Designing a minibinder against monooxygenase YdhR

We begin with a 70-residue minibinder that lays two helices against its target, the bacterial monooxygenase YdhR. All the structures and binding effects here come from computation, and none has been measured.

The target sequence: MKQLLVFEFPSTGPFGPEAEAAYADLADDIAGQEGLVWKVWTEDPQREVAGGVYLFADEASARAYVEKHTARLAGFGITDITATAYEVNEGLSRVDHALLER

The starting binder: SLNLPPGQNKEMIRMLRELMRKLAAYIGYLNKELGKAGGADAERITRMIAEALQAYKIAYRMLKEAEAQQ

A model of the two together, with the target as the first chain:
């Protein structure tokens, strides 16, 4: 069963192009993550949060990533992380043009 | 919060952008090295990334404050 994963954590920056510069190689590493279909990097400077929305091919790969990425972010000094996983209703999502495969 | 004369403010913005460019390149390098590392080396590199990210975050806040004064 495909899993949608939502990460969010407090952040006062960087955002936008400066975040792109700082996190380019992290993004490349995440792109090679086992079971990842896609990620959308998220940020809201006004609410002072950053994070990501991920689609994983299965629950096991999503769970492995939550453990890995939470630890990695903690090692980088990023704390107070919320990570929530959802099952995907594929039929309804495809009607709304979701890209559920690479 | 820094309230510099316009000429000094432009110079500080330029310096901060250059520092951030160098820090981003360093973070990129460290992330590549982390991908090759294990054990104690990986933990050491992770701390180095954490320190570089903290410096980058400080520079970012100073940059945005200076830009808001233009």
């Amino acid at each position: 069963m495909k899993q949608l994963l939502v990460f969010e954590f407090p952040s006062t920056g960087p955002f936008g192009p400066e975040a792109e510069a700082a996190y380019a190689d992290l993004a490349d590493d995440i792109a090679g993550q086992e079971g990842l279909v896609w990620k959308v990097w998220t940020e809201d400077p006004q609410r002072e949060v950053a994070g990501g929305v991920y689609l994983f091919a299965d629950e096991a790969s999503a769970r492995a990533y939550v453990e890995k990425h939470t630890a990695r972010l903690a090692g980088f000094g990023i704390t107070d992380i919320t990570a929530t996983a959802y099952e995907v209703n594929e039929g309804l999502s495809r009607v709304d043009h979701a890209l559920l495969e690479r | 919060s820094l309230n510099l004369p316009p000429g000094q403010n432009k110079e500080m913005i330029r310096m901060l952008r250059e520092l951030m460019r160098k820090l981003a390149a360093y973070i990129g390098y460290l992330n590549k090295e982390l991908g090759k590392a294990g054990g104690a080396d990986a933990e050491r590199i992770t701390r180095m990334i954490a320190e570089a990210l903290q410096a980058y975050k400080i520079a970012y806040r100073m940059l945005k404050e200076a830009e808001a004064q233009q």

On the binder's first helix, Met20 rests against target Glu18, Ala24 meets target Ala21, and Lys32 forms a salt bridge with target Asp25. On its second helix, Thr46, Ile49, Ala50 and Leu53 gather around target Phe76. Further along, Tyr56 and Tyr60 cover the loop around target Pro14, and Lys64 pairs with target Glu18. Each step changes the best design so far, and residues belong to the binder unless I assign them to the target.

With Lys32Phe + Thr46Ser + Leu53Phe, predicted binding weakens sharply. The variant cannot be placed reliably, so we reason from the old contacts. Phenylalanine cannot keep the salt bridge to target Asp25, serine offers less surface to target Gly75 and Phe76, and a ring at 53 may crowd target Tyr23. Any of these could be responsible.

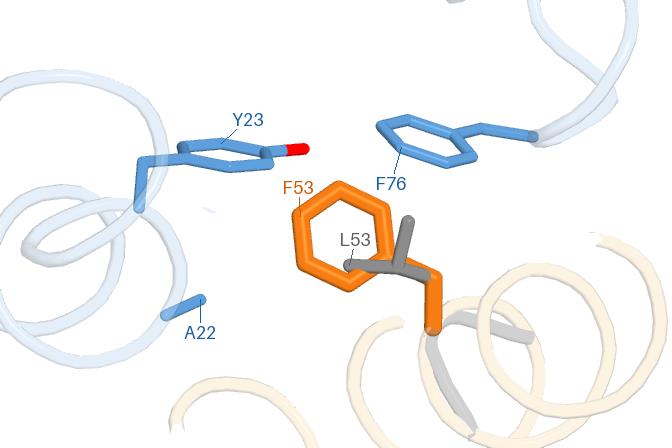
Leu53Phe, laid onto the earlier pose near target Ala22, Tyr23 and Phe76, with the old side chain gray, the new one orange and target residues blue. In every panel, a dashed line is a polar contact in that particular model; only those that persist from model to model count as bonds in the text.

The Lys32Trp variant shows greatly reduced binding in the prediction. Again there is no dependable pose, but now a single change is responsible. A bulky, neutral ring seems a poor substitute for a flexible, positive side chain facing target Asp25.

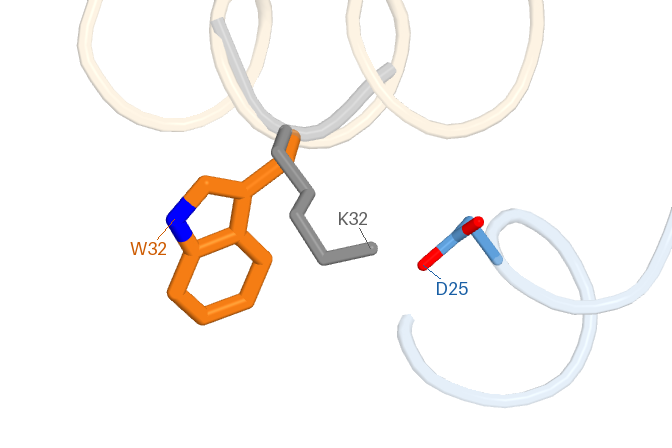
Lys32Trp, laid onto the earlier pose beside target Asp25.

The Ala24Met + Ile49Met + Leu53Tyr combination strongly reduces computed affinity. The original residues meet target Ala21, Phe76 and Tyr23, while the new contacts are uncertain. Extra bulk at 24 or 53 may hold the helices off the surface, though we cannot separate the changes.

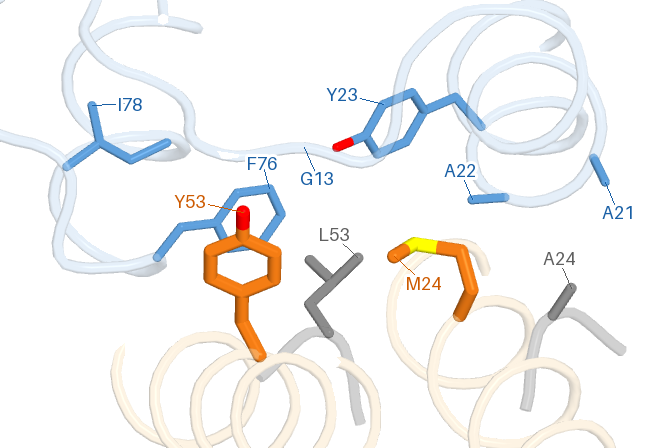
Leu53Tyr and Ala24Met with target Gly13, Ala21, Ala22, Tyr23, Phe76 and Ile78.

Ile49Phe, compared with the best design so far, is predicted to enhance affinity. Like the isoleucine, the new ring lies against target Phe76, and contact between aromatic rings may help. Elsewhere, Leu53 loses touch with that target residue, and Asn31 gains a hydrogen bond to the backbone of target Asp25. We carry Phe49 forward.

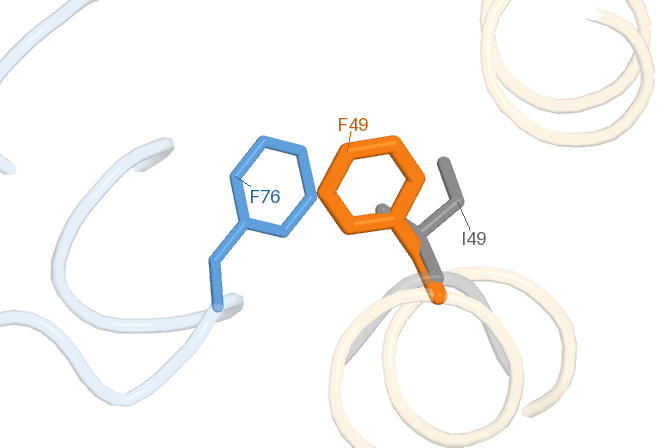
Ile49Phe beside target Phe76.

Lys64Met seems to diminish modelled affinity a great deal. Lysine forms a salt bridge with target Glu18, whereas methionine finds no lasting partner. The side chains have similar reach, so the missing charge is the likely cause.

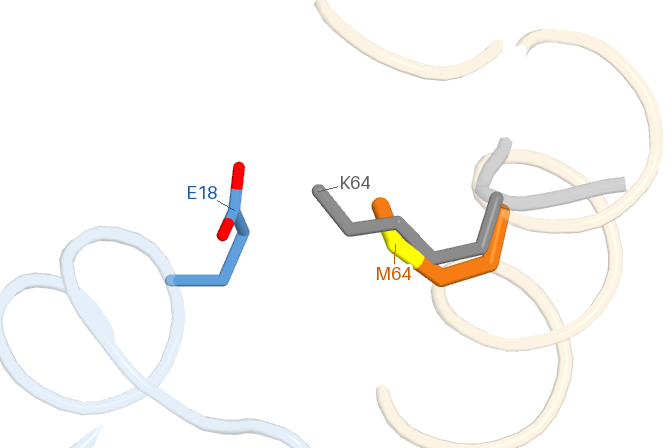
Lys64Met with target Glu18.

Next is Asn31His, which is expected to hurt binding badly. Asparagine sits against target Asp25 and hydrogen bonds to its backbone, while the histidine variant has no trustworthy placement. Histidine can also donate a hydrogen bond, but its ring may not fit where the small amide does.

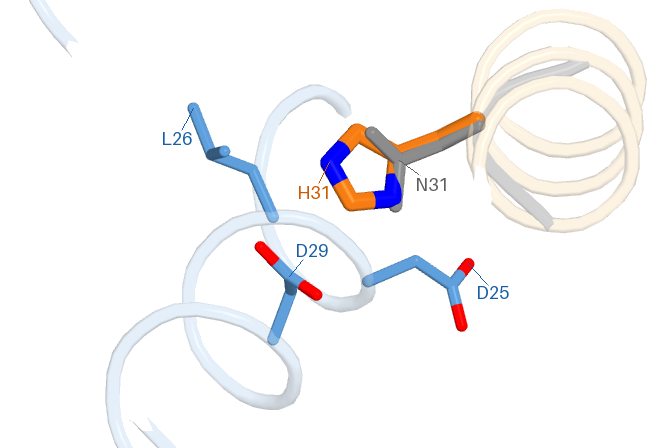
Asn31His, laid onto the earlier pose near target Asp25, Leu26 and Asp29.

With Leu34Val, computed binding falls steeply. Leucine reaches target Phe76, and the shorter valine makes no stable contact. Ala50 also parts from target Phe76, and the Asn31 hydrogen bond disappears, suggesting that leucine's reach helps seat the surrounding interface.

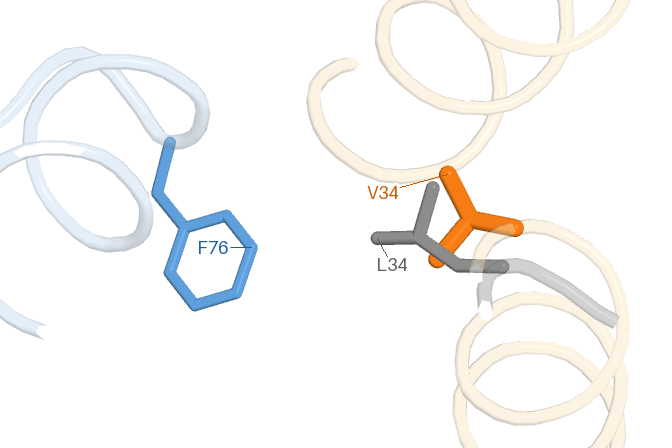
Leu34Val with target Phe76.

The Ala24Glu variant shows much weaker predicted binding. Glutamate still touches target Ala21, as alanine does, but a salt bridge between binder Arg17 and target Glu18 is lost. A negative charge is probably unwelcome on a target face that already carries Glu18 and Asp25.

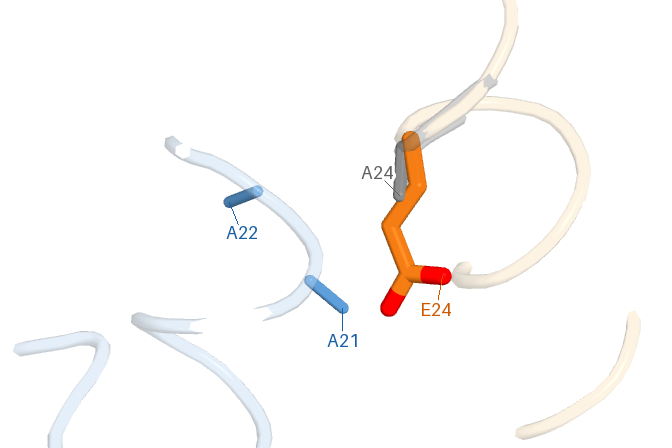
Ala24Glu near target Ala21 and Ala22.

Together, Asn31Asp + Leu53Lys + Lys57Leu greatly reduce expected affinity, leaving no reliable pose. Aspartate lacks the donor group that asparagine offers the backbone, and it puts a negative charge by target Asp25. Lysine brings a charge where leucine meets target Tyr23, while the old Lys57 only grazes target Gly13 and Pro14. We cannot tell how the loss is shared.

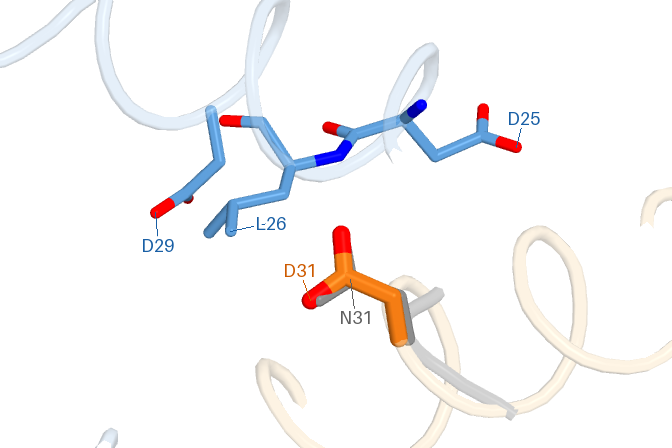
Asn31Asp, laid onto the earlier pose near target Asp25, Leu26 and Asp29.

Ala24Leu, set against the best design so far, is predicted to reduce affinity severely. Alanine's methyl group fits against target Ala21, but with leucine the binder's placement becomes uncertain. Glutamate and leucine differ in polarity and both fare poorly, as does the combination containing methionine, so limited room is a plausible common cause.

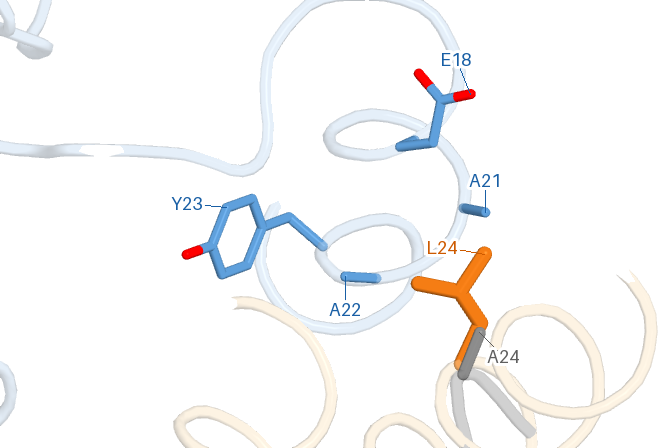
Ala24Leu, laid onto the earlier pose near target Glu18, Ala21, Ala22 and Tyr23.

Leu2Ile + Ala25Glu + Asn31Phe seems to diminish computed affinity by a wide margin. Positions 2 and 25 have no lasting contact before or after. Phe31 lies against target Asp25 and Leu26 but gives up the backbone hydrogen bond, and the binder shifts. Ala24 moves from target Ala21 to target Pro14, and Tyr56 gains contact with target Gly13 and a hydrogen bond to target Glu18, which Arg17 and Met20 both leave.

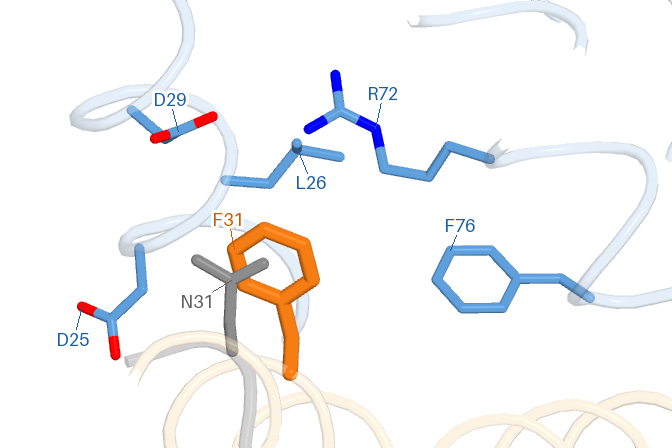
Asn31Phe with target Asp25, Leu26, Asp29, Arg72 and Phe76.

Then comes Lys64Ile, which is predicted to hurt binding. The salt bridge to target Glu18 goes, and isoleucine puts no stable contact in its place. The drop is less severe than with methionine, but both suggest that positive charge matters here in this pose.

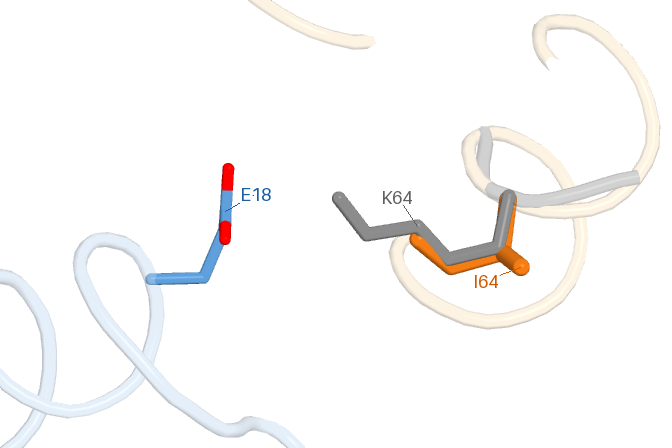
Lys64Ile with target Glu18.

With Met20Lys, modelled binding improves. Methionine merely leans on target Glu18, while lysine forms a salt bridge with it, and Arg17 lets go of that partner. The binder shifts too. Ala24 leaves target Ala21 for target Pro14 and Glu18, and Asn31 moves its backbone hydrogen bond from target Asp25 to target Ala22. Both the charge match and the new seating may contribute, and we keep Lys20.

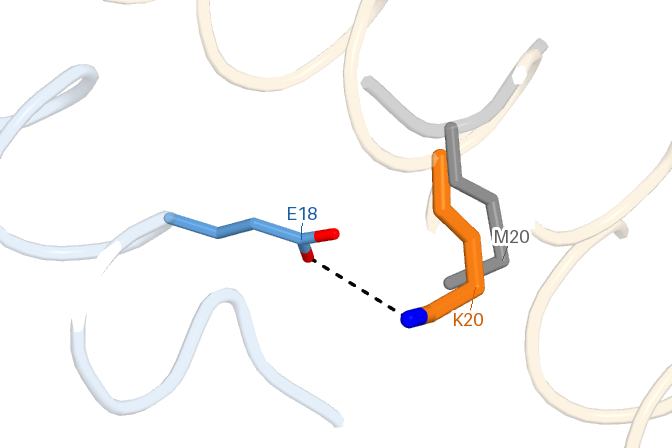
Met20Lys beside target Glu18, with the old binder laid onto the new pose.

The Asp41Glu variant shows essentially unchanged binding in the prediction. Neither side chain holds a contact with the target, and the charge stays the same, which probably explains the result. We stay with Asp41.

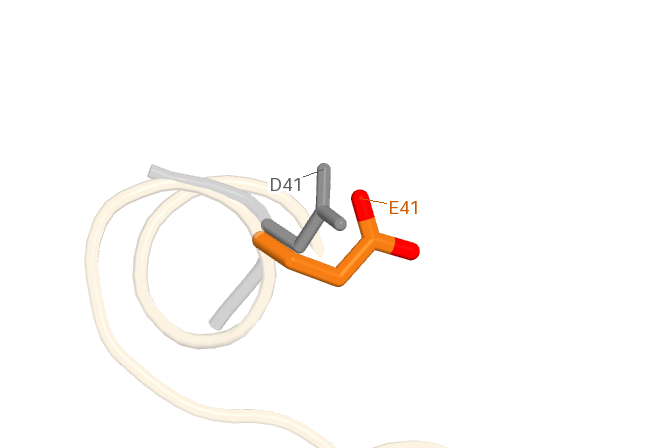
Asp41Glu, with no target residue near enough to draw.

The Arg21Met + Tyr56Leu + Lys57Glu combination sharply reduces predicted affinity, and its contacts cannot be read with confidence. Beforehand, Arg21 only brushes target Glu18, Lys57 meets target Thr12, and Tyr56 covers target Gly13 and Pro14 while hydrogen bonding to target Glu18. Losing the tyrosine's ring and hydroxyl could be costly, but so could making the binder more negative against an acidic surface.

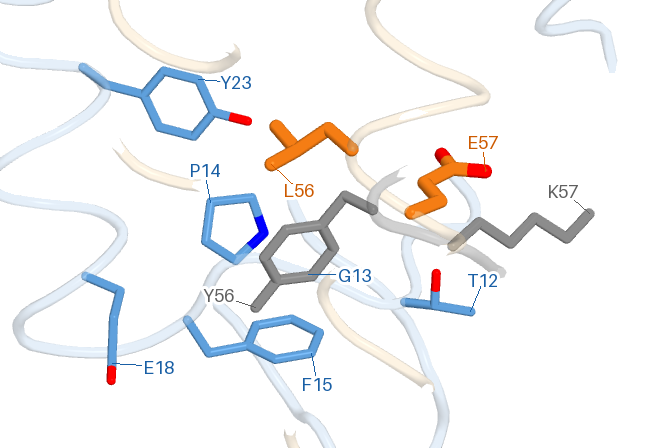
Tyr56Leu and Lys57Glu with target Thr12, Gly13, Pro14, Phe15, Glu18 and Tyr23.

Leu2Ile + Ala25Glu + Phe49Ile, compared with the best design so far, is predicted to enhance affinity. Positions 2 and 25 again stay off the interface. Phe49 has been touching target Tyr23 and Phe76, and the restored isoleucine keeps only the latter, while Leu53 returns from target Ile78 to target Phe76. That repacking may help, but no single change can take the credit, and all three go forward. Since Ile2 and Glu25 are tolerated here, Asn31Phe becomes the likelier cause of the loss when it accompanied them.

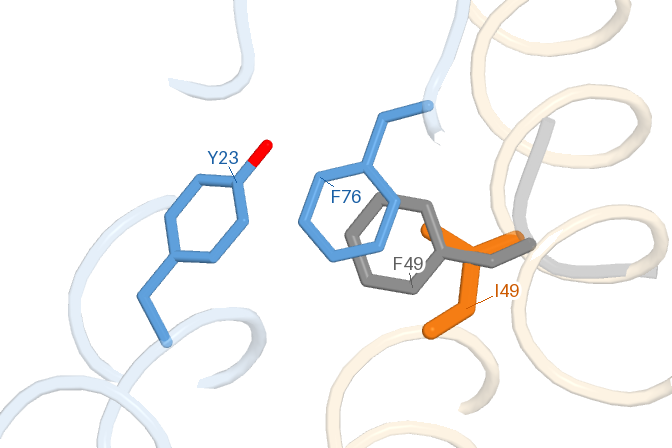
Phe49Ile with target Tyr23 and Phe76.

Ile27Met seems to diminish computed affinity greatly. Isoleucine rests on target Ala22, and the methionine variant has no dependable pose. Both are hydrophobic, so the compact, branched shape may be what matters.

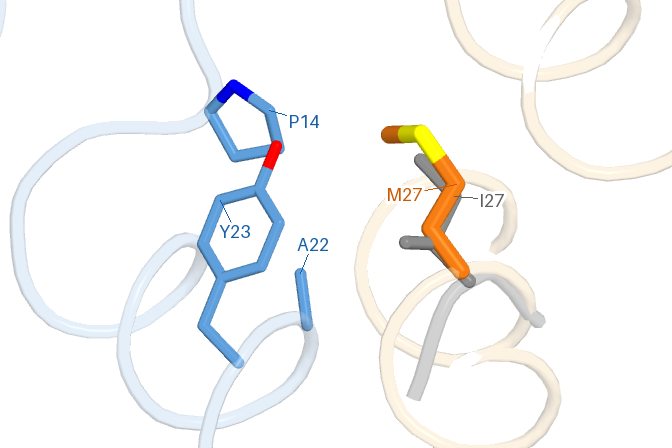
Ile27Met, laid onto the earlier pose near target Pro14, Ala22 and Tyr23.

The best design overall therefore carries Leu2Ile + Met20Lys + Ala25Glu, with position 49 back at isoleucine. It is predicted to bind far better than the starting design, and its interface is modelled with confidence.

The final binder: SINLPPGQNKEMIRMLRELKRKLAEYIGYLNKELGKAGGADAERITRMIAEALQAYKIAYRMLKEAEAQQ

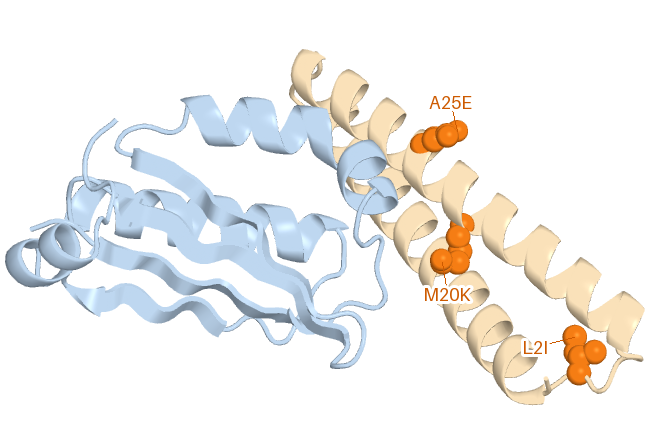
The whole final complex, with the target pale blue, the binder pale orange and side chains that differ from the start as orange spheres.

So what does this target want? The predictions favor positive side chains opposite its acids: Lys20 at target Glu18, Lys32 at target Asp25 and, though never varied, Arg61 at target Glu48. They also favor lysine over a hydrophobic residue at 64 in the earlier pose, although its salt bridge is absent from the final interface.

Around target Phe76, they favor a largely aliphatic cradle of Leu34, Thr46, Ile49, Ala50 and Leu53. Position 34 appears to need leucine's reach, while 49 can take isoleucine or phenylalanine, depending on the rest of the design. Tyr56 and Tyr60 cover the target loop from Thr12 to Pro14, and hydrogen bond to target Glu18 and Glu48 respectively.

Along the first helix, the predictions favor a close fit, with a small alanine at 24, a branched isoleucine at 27, and an asparagine at 31 that bonds to the target's backbone. They argue against adding bulk or negative charge at 24, putting a ring at 31, shortening 34, or trading a salt-bridging lysine for a hydrophobic side chain.